# Pairing a minibinder with the acidic surface of an acyl carrier protein

A surface that mixes carboxylates with exposed hydrocarbon poses a double problem: a binder must cover the nonpolar side chains without stranding the neighbouring charges away from water. The site studied here, on an acyl carrier protein from Ascomycota, was of this kind, and the binder was a 66-residue miniprotein. All structures and binding effects below were predicted, and experiments might show otherwise.

Target sequence: MLSRCASLFRGFRAAPAVRTSLRYYSVARPDAESRILKVVSSFDKVKNAGVQVTPNSTFSKDLGLDSLDSVEVVMAIEEEFSLQIPDNDADEIKSVSDAIKYISNAKDAK

Starting binder sequence: SPYHYLAPGASDAEIDRAASRVARDLIEIYREHGSRRIVRRNLAEIAPYLSFQVRLRALRRFRAAV

Predicted structure:
Amino acid sequence: MLSRCASLFRGFRAAPAVRTSLRYYSVARPDAESRILKVVSSFDKVKNAGVQVTPNSTFSKDLGLDSLDSVEVVMAIEEEFSLQIPDNDADEIKSVSDAIKYISNAKDAK
Amino acid sequence: SPYHYLAPGASDAEIDRAASRVARDLIEIYREHGSRRIVRRNLAEIAPYLSFQVRLRALRRFRAAV
Repeated sequence: MLSRCASLFRGFRAAPAVRTSLRYYSVARPDAESRILKVVSSFDKVKNAGVQVTPNSTFSKDLGLDSLDSVEVVMAIEEEFSLQIPDNDADEIKSVSDAIKYISNAKDAK
Repeated sequence: SPYHYLAPGASDAEIDRAASRVARDLIEIYREHGSRRIVRRNLAEIAPYLSFQVRLRALRRFRAAV
């Protein structure tokens, strides 16, 4: 039983079909959109302001998020999709649509 | 000040050093107060003087350490 459990953990690590599939298939755009909208809408500053989040919402102008909030949004997106966004790419994510485009094209997003 | 504004085009090493200093201060604040909210408030006061890369790497280091 313990050996079987250890094999399951090792098999999980060595489950090539999952990694191979994710490498060739990004997160579908509707799924990325709904998950990103949820992440951004969950921010206390957004909730407390009562601002509606749409795919076209810019973090600064439409949602009133400052430069630190933008970093926190990027980090929350990284956690949601289990990836690390390179600094230069992260700096270009200034709206919900920017995040959707990045995640939709990211082969390692989950 | 260890938080001096880094010019555009700062080297990766300069960004890492600045981020490490910021992260150490945030970790110390967290160890003293036990509150991510207090850490965020303290960071927000200096954030206008930090580049995006410094802020991102500092918060990543902070998250990994706590």

On the target, Leu68, Val71 and Met75 formed a nonpolar strip along a helix, bordered by Asp69, Glu72, Glu78 and Glu79. A loop containing Gln84 and Ile85 led to a helical segment bearing Asp87, Asn88, Ala90 and Asp91. The starting binder met this surface with Arg40 and Leu43 from helix 2, and Phe52, Gln53, Leu56, Arg57, Leu59, Arg60 and Arg63 from helix 3. Every mutation was in the binder. Each candidate was built from and compared with the reference, the best design up to that point.

## 1. Phe52Leu and Leu59Ile

According to the structural model, Phe52Leu with Leu59Ile greatly decreased binding. In the reference, both residues lay on helix 3, Phe52 against the target's Val71, Ala90 and Asp91, and Leu59 against Val71 and Met75. The candidate could not be placed reliably and was discarded. A smaller side chain at 52 may have covered too little surface, but the effects of the mutations could not be separated.

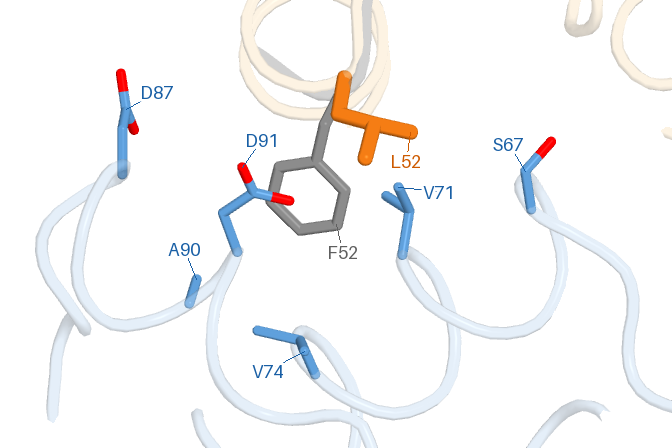
Phe52Leu, overlaid on the reference pose near target Val71, Ala90 and Asp91, with the old side chain gray, the new one orange and target residues blue. Here and below, any dashes link polar atoms that lie close in one sampled model; the text follows the consensus of the predictions, so the two can differ.

## 2. Leu56Tyr

With Leu56Tyr, the binder was predicted to bind about equally well. Leu56, in helix 3, had touched the target's Val71, Met75 and Asp87, whereas tyrosine lay against Ser67, Leu68 and Val71 in a different binding pose. The larger ring seemed to be accommodated by repositioning the binder, with no net benefit, and leucine was retained.

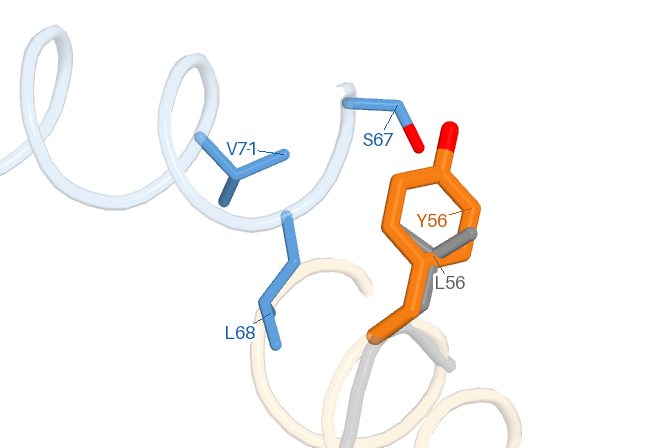
Leu56Tyr near target Ser67, Leu68 and Val71, with the old binder overlaid on the new pose.

## 3. Phe52Met and Arg60Glu

Judged against the reference, Phe52Met with Arg60Glu conferred much weaker predicted binding. Arg60, in helix 3, had formed salt bridges with the target's Glu78 and Asp87, rested on Gln84 and donated a hydrogen bond to the Ile85 backbone. No dependable pose emerged, and neither mutation was kept. Glutamate would bring negative charge among carboxylates, although losing the ring at 52 may also have mattered.

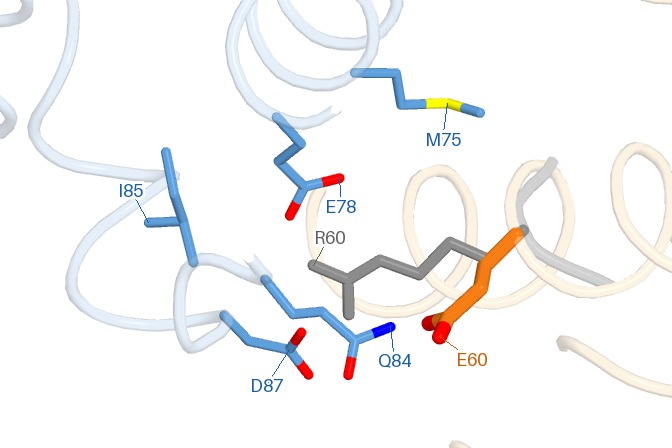
Arg60Glu, overlaid on the reference pose near target Glu78, Gln84, Ile85 and Asp87.

## 4. Arg60His

Given Arg60His, the candidate was expected to fall far short of the reference in binding. Its placement was uncertain, and arginine stayed. Histidine is shorter and mostly uncharged at neutral pH, so it probably could not reproduce arginine's links to the target's Glu78, Asp87 and Ile85 backbone.

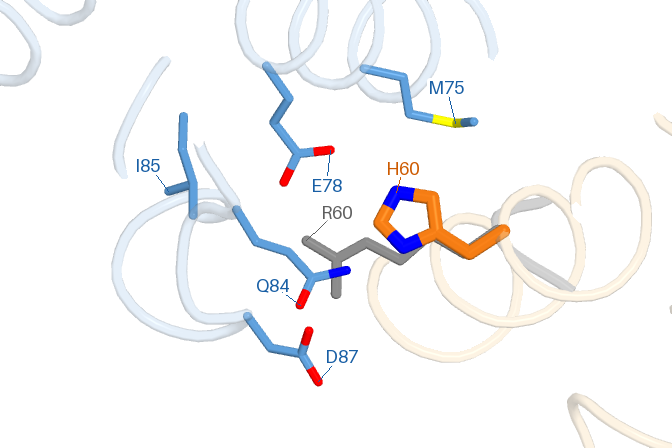
Arg60His, overlaid on the reference pose near target Glu78, Ile85 and Asp87.

## 5. Arg55Tyr

For Arg55Tyr, the prediction was that binding went down. Arg55, in helix 3, had only grazed the target's Ser67 and Val71, so the contacts offered little explanation. The candidate lacked a reliable pose and was dropped; a rigid aromatic ring may have fitted poorly here.

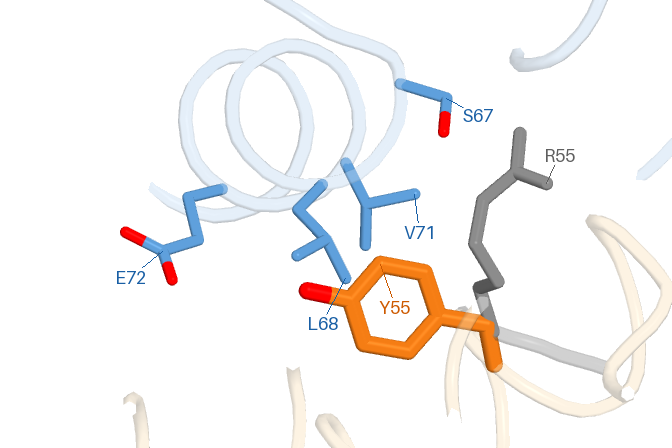
Arg55Tyr near target Ser67, Leu68, Val71 and Glu72.

## 6. Arg55Lys, Leu56Phe and Arg57Met

Carrying Arg55Lys, Leu56Phe and Arg57Met, the binder was predicted to engage the target far less readily. These helix 3 mutations altered a marginal contact at 55, enlarged the residue facing the target's Val71 and Met75, and removed the charge that paired Arg57 with Asp87. No convincing complex was obtained, and no single mutation could be blamed. The reference stood.

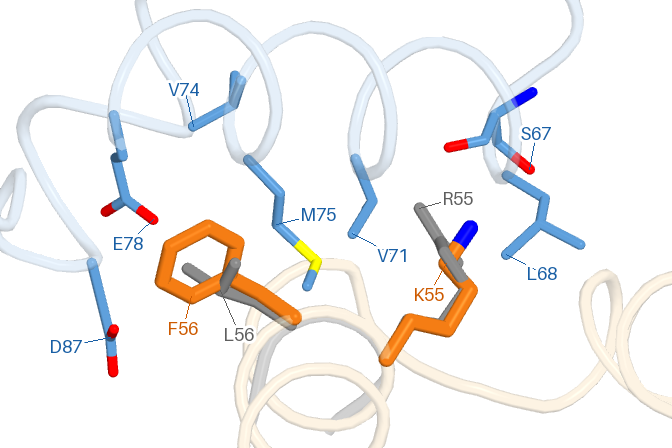
Leu56Phe and Arg55Lys, overlaid on the reference pose near target Ser67, Val71, Met75 and Asp87.

## 7. Arg40Lys, Arg55Met and Arg63Tyr

In the structural model, Arg40Lys, Arg55Met and Arg63Tyr together greatly increased binding, and this candidate became the reference. On helix 2, Lys40 kept the salt bridge to the target's Glu72 but lost arginine's contacts with Leu68 and Asp69. On helix 3, Tyr63 still covered Met75 but gave up the salt bridges to Glu78 and Glu79. Met55 settled against Ser67, Leu68 and Val71, where arginine had made little contact. Elsewhere, the binder's Phe52 gained the target's Ser70, and Leu59 lost Val71.

A flexible, nonpolar methionine plausibly suited the hydrophobic strip, but this candidate alone could not assign the credit.

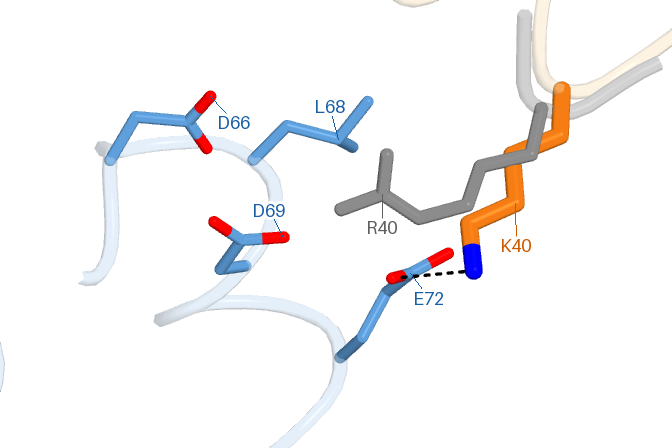
Arg40Lys near target Asp66, Leu68, Asp69 and Glu72.

## 8. Arg57Phe

If Arg57Phe was introduced, the binder was expected to bind much worse. Arg57 had lain against the target's Asp87 and formed a salt bridge with it. The candidate had no trustworthy pose and was rejected. A phenyl ring cannot compensate a carboxylate, which suggested that the ion pair mattered.

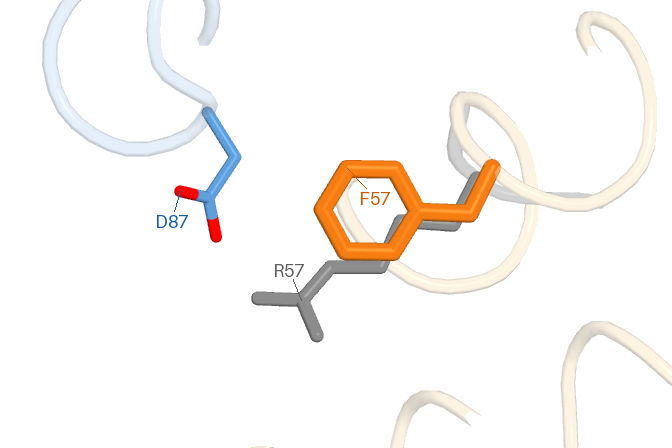
Arg57Phe near target Asp87.

## 9. Lys40Asn

Relative to the reference, Lys40Asn conferred diminished predicted binding. Lys40 had paired with the target's Glu72, while asparagine made no persistent contact with the target. The short, neutral amide apparently lacked the reach and charge needed from helix 2, so lysine was retained.

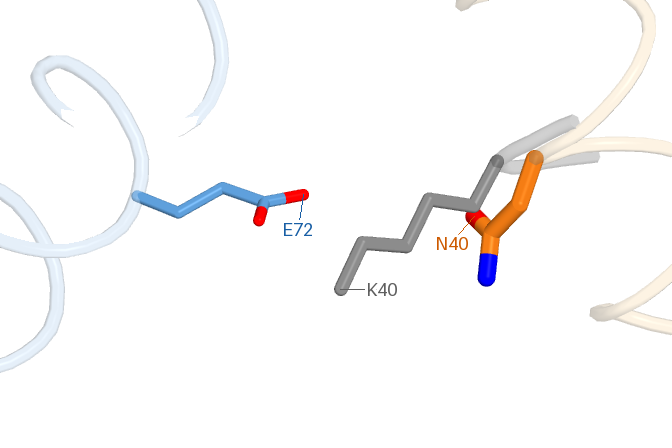
Lys40Asn near target Glu72.

## 10. Lys40His and Arg60His

Given Lys40His and Arg60His, the candidate was expected to bind far more weakly than the reference. The mutations removed the cations facing the target's Glu72 and its Glu78 and Asp87, respectively. The pose was unresolved, and neither was adopted. Arg60His alone had already been damaging in the starting design, so the role of His40 remained unknown.

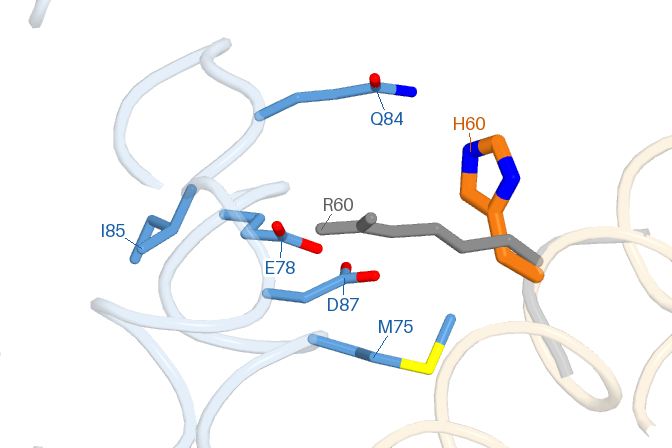
Arg60His, overlaid on the reference pose near target Met75, Glu78, Ile85 and Asp87.

## 11. Arg60Gln

The computed verdict on Arg60Gln was that binding fell sharply. Glutamine could in principle donate a hydrogen bond to the target's Ile85 backbone, but it is shorter than arginine and cannot form salt bridges with Glu78 or Asp87. No reliable pose was found, and arginine again stayed. As with histidine, polarity alone appeared insufficient.

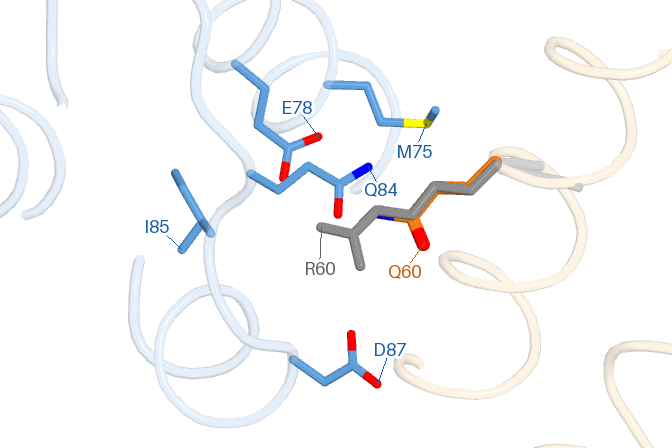
Arg60Gln, overlaid on the reference pose near target Glu78, Gln84, Ile85 and Asp87.

## 12. Leu59Ile and Tyr63Phe

Bearing Leu59Ile and Tyr63Phe, the binder was predicted to bind much as before. Both positions touched the target's Met75 before and after mutation, so the tyrosine hydroxyl and the branching at 59 appeared unimportant. This hinted that Phe52Leu had been the costlier mutation in candidate 1, although the background differed. The reference was unchanged.

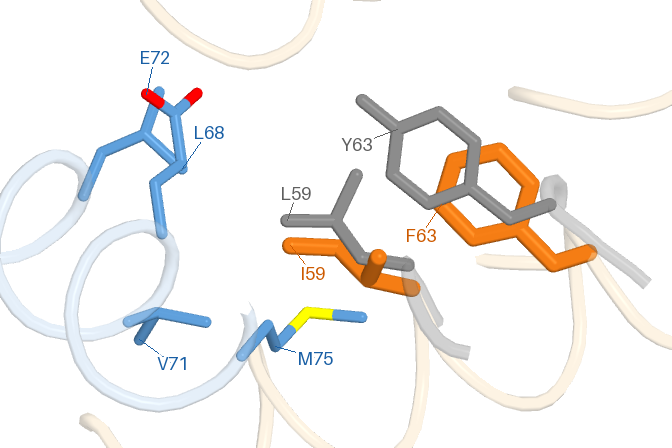
Leu59Ile and Tyr63Phe near target Leu68, Val71, Glu72 and Met75.

## 13. Phe52Leu, Met55Gln and Leu56Ala

The model indicated that Phe52Leu, Met55Gln and Leu56Ala greatly decreased binding. The original residues had converged on the target's Val71, with Phe52 also reaching Val74 and Ala90, Met55 reaching Leu68, and Leu56 reaching Met75. The candidate could not be positioned with confidence and was set aside. Shrinking or adding polarity to these side chains together probably eroded the hydrophobic centre of the interface.

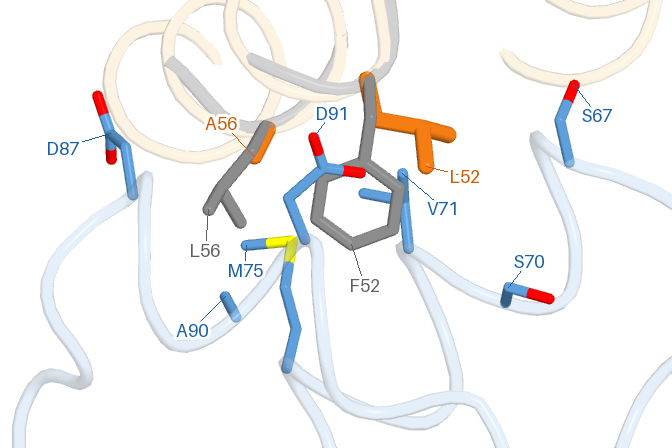
Phe52Leu and Leu56Ala, overlaid on the reference pose near target Val71, Met75, Asp87 and Ala90.

## 14. Ala47Met, Gln53Met and Arg60Met

With Ala47Met, Gln53Met and Arg60Met, the binder was expected to bind far worse. Ala47, on helix 2, had only brushed the target's Leu68, while Gln53 had touched Asp87 and hydrogen-bonded to Asn88. No credible pose resulted, and none of the mutations was kept. Losing Arg60 might have sufficed, given the earlier substitutions there, but the other effects were not isolated.

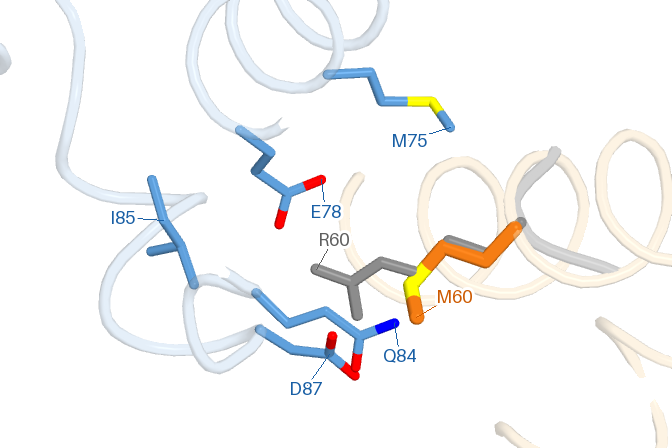
Arg60Met, overlaid on the reference pose near target Glu78, Gln84, Ile85 and Asp87.

## 15. Gln53Asp and Met55Leu

Measured against the reference in the model, Gln53Asp with Met55Leu conferred greatly diminished binding. Asp53 lost the hydrogen bond to the target's Asn88 and placed a negative charge beside Asp87. Leu55 retained Val71 but no longer reached Ser67 or Leu68. Repulsion and reduced packing could both have contributed, and the candidate was discarded.

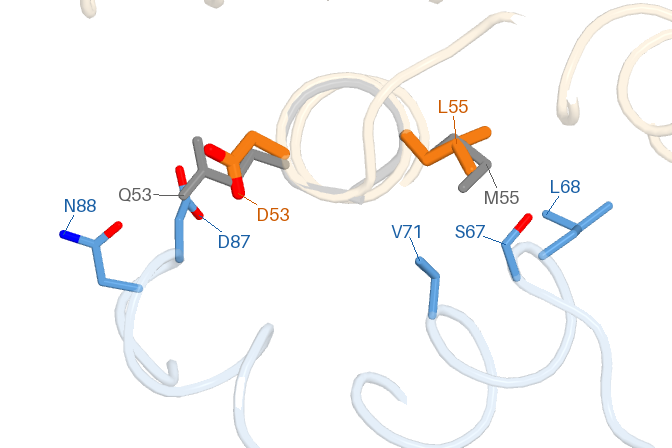
Met55Leu and Gln53Asp near target Ser67, Leu68, Val71, Asp87 and Asn88.

## 16. Gln53Arg

Given Gln53Arg, the candidate was expected to surpass the reference in binding. Arginine gave up glutamine's hydrogen bond to the target's Asn88, but lay along Asp87, Asn88 and Asp91 and formed a salt bridge with Asp87. A long cation evidently suited this acidic patch, consistent with the poor showing of the aspartate-bearing candidate. This design became the reference.

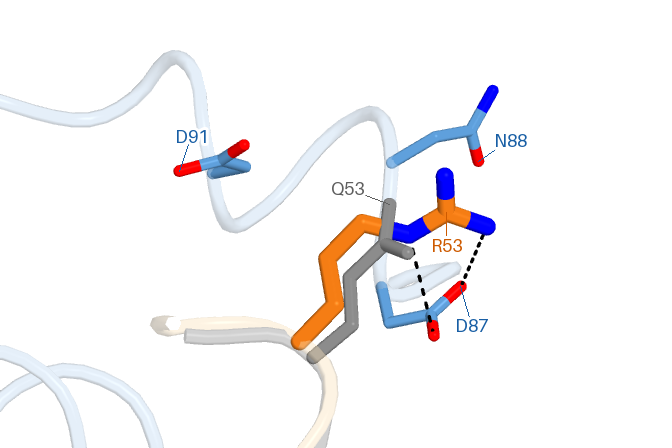
Gln53Arg near target Asp87, Asn88 and Asp91.

## 17. Lys40Arg and Tyr63Arg

For Lys40Arg with Tyr63Arg, the prediction was that binding went up, and both were adopted. Lys40 had paired only with the target's Glu72; arginine also bridged to Asp69 and rested on Leu68. Arg63 preserved tyrosine's contact with Met75 and added a salt bridge to Glu79. Arginine's long chain and broad guanidinium group probably suited these boundaries between nonpolar and acidic surface, although the individual contributions were not separated.

Both mutations restored starting residues, which pointed to Arg55Met as the likely source of the gain in candidate 7.

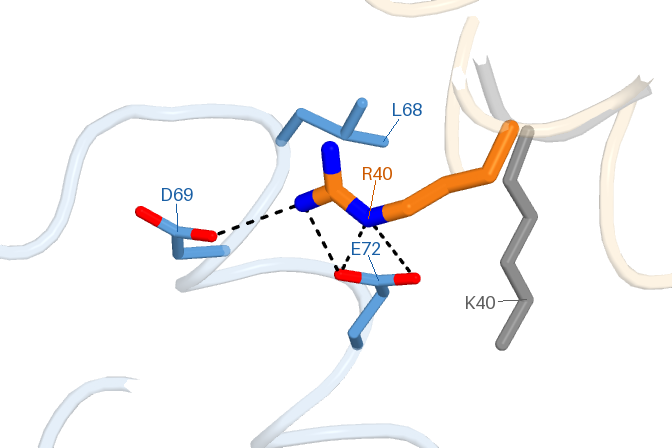
Lys40Arg near target Leu68, Asp69 and Glu72.

## The resulting design and the preferences of the site

Candidate 17 was the best design overall. It differed from the start only by Gln53Arg and Arg55Met, yet was predicted to bind far better, with a confidently modelled interface.

Final binder sequence: SPYHYLAPGASDAEIDRAASRVARDLIEIYREHGSRRIVRRNLAEIAPYLSFRVMLRALRRFRAAV

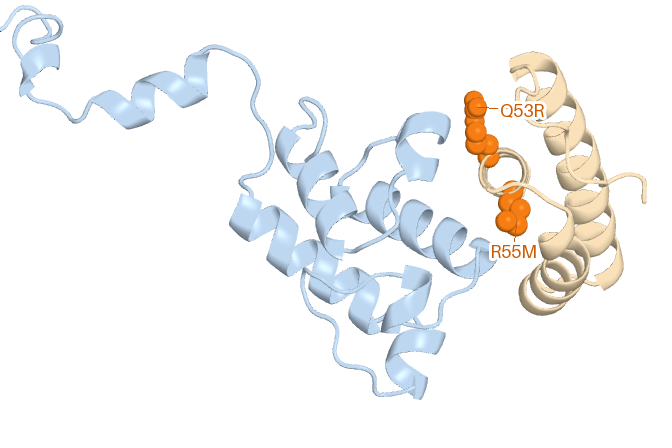
The whole final complex, with the target pale blue, the binder pale orange and the side chains that differ from the start as orange spheres.

The predictions favored a nonpolar centre over the target's Leu68, Val71 and Met75, supplied by the binder's Phe52, Met55, Leu56 and Leu59, with the untested Leu43 alongside. Methionine was the preferred residue at 55. Phe52 was replaced only in combinations, all of which fared poorly, while position 59 tolerated isoleucine in one background.

Around this centre, the predictions favored arginines: Arg40 facing the target's Asp69 and Glu72, Arg53 and Arg57 facing Asp87, Arg60 linking Glu78 to the Ile85 backbone, and Arg63 spanning Met75 and Glu79. Position 63 also accepted aromatic residues, whereas every candidate lacking Arg57 or Arg60 lost much of its predicted binding. The models argued against neutral replacements at those positions, a short neutral residue at 40 and tyrosine at 55. Less directly, they also disfavored acidic side chains near the target's carboxylates and any thinning of the hydrophobic cover over Val71.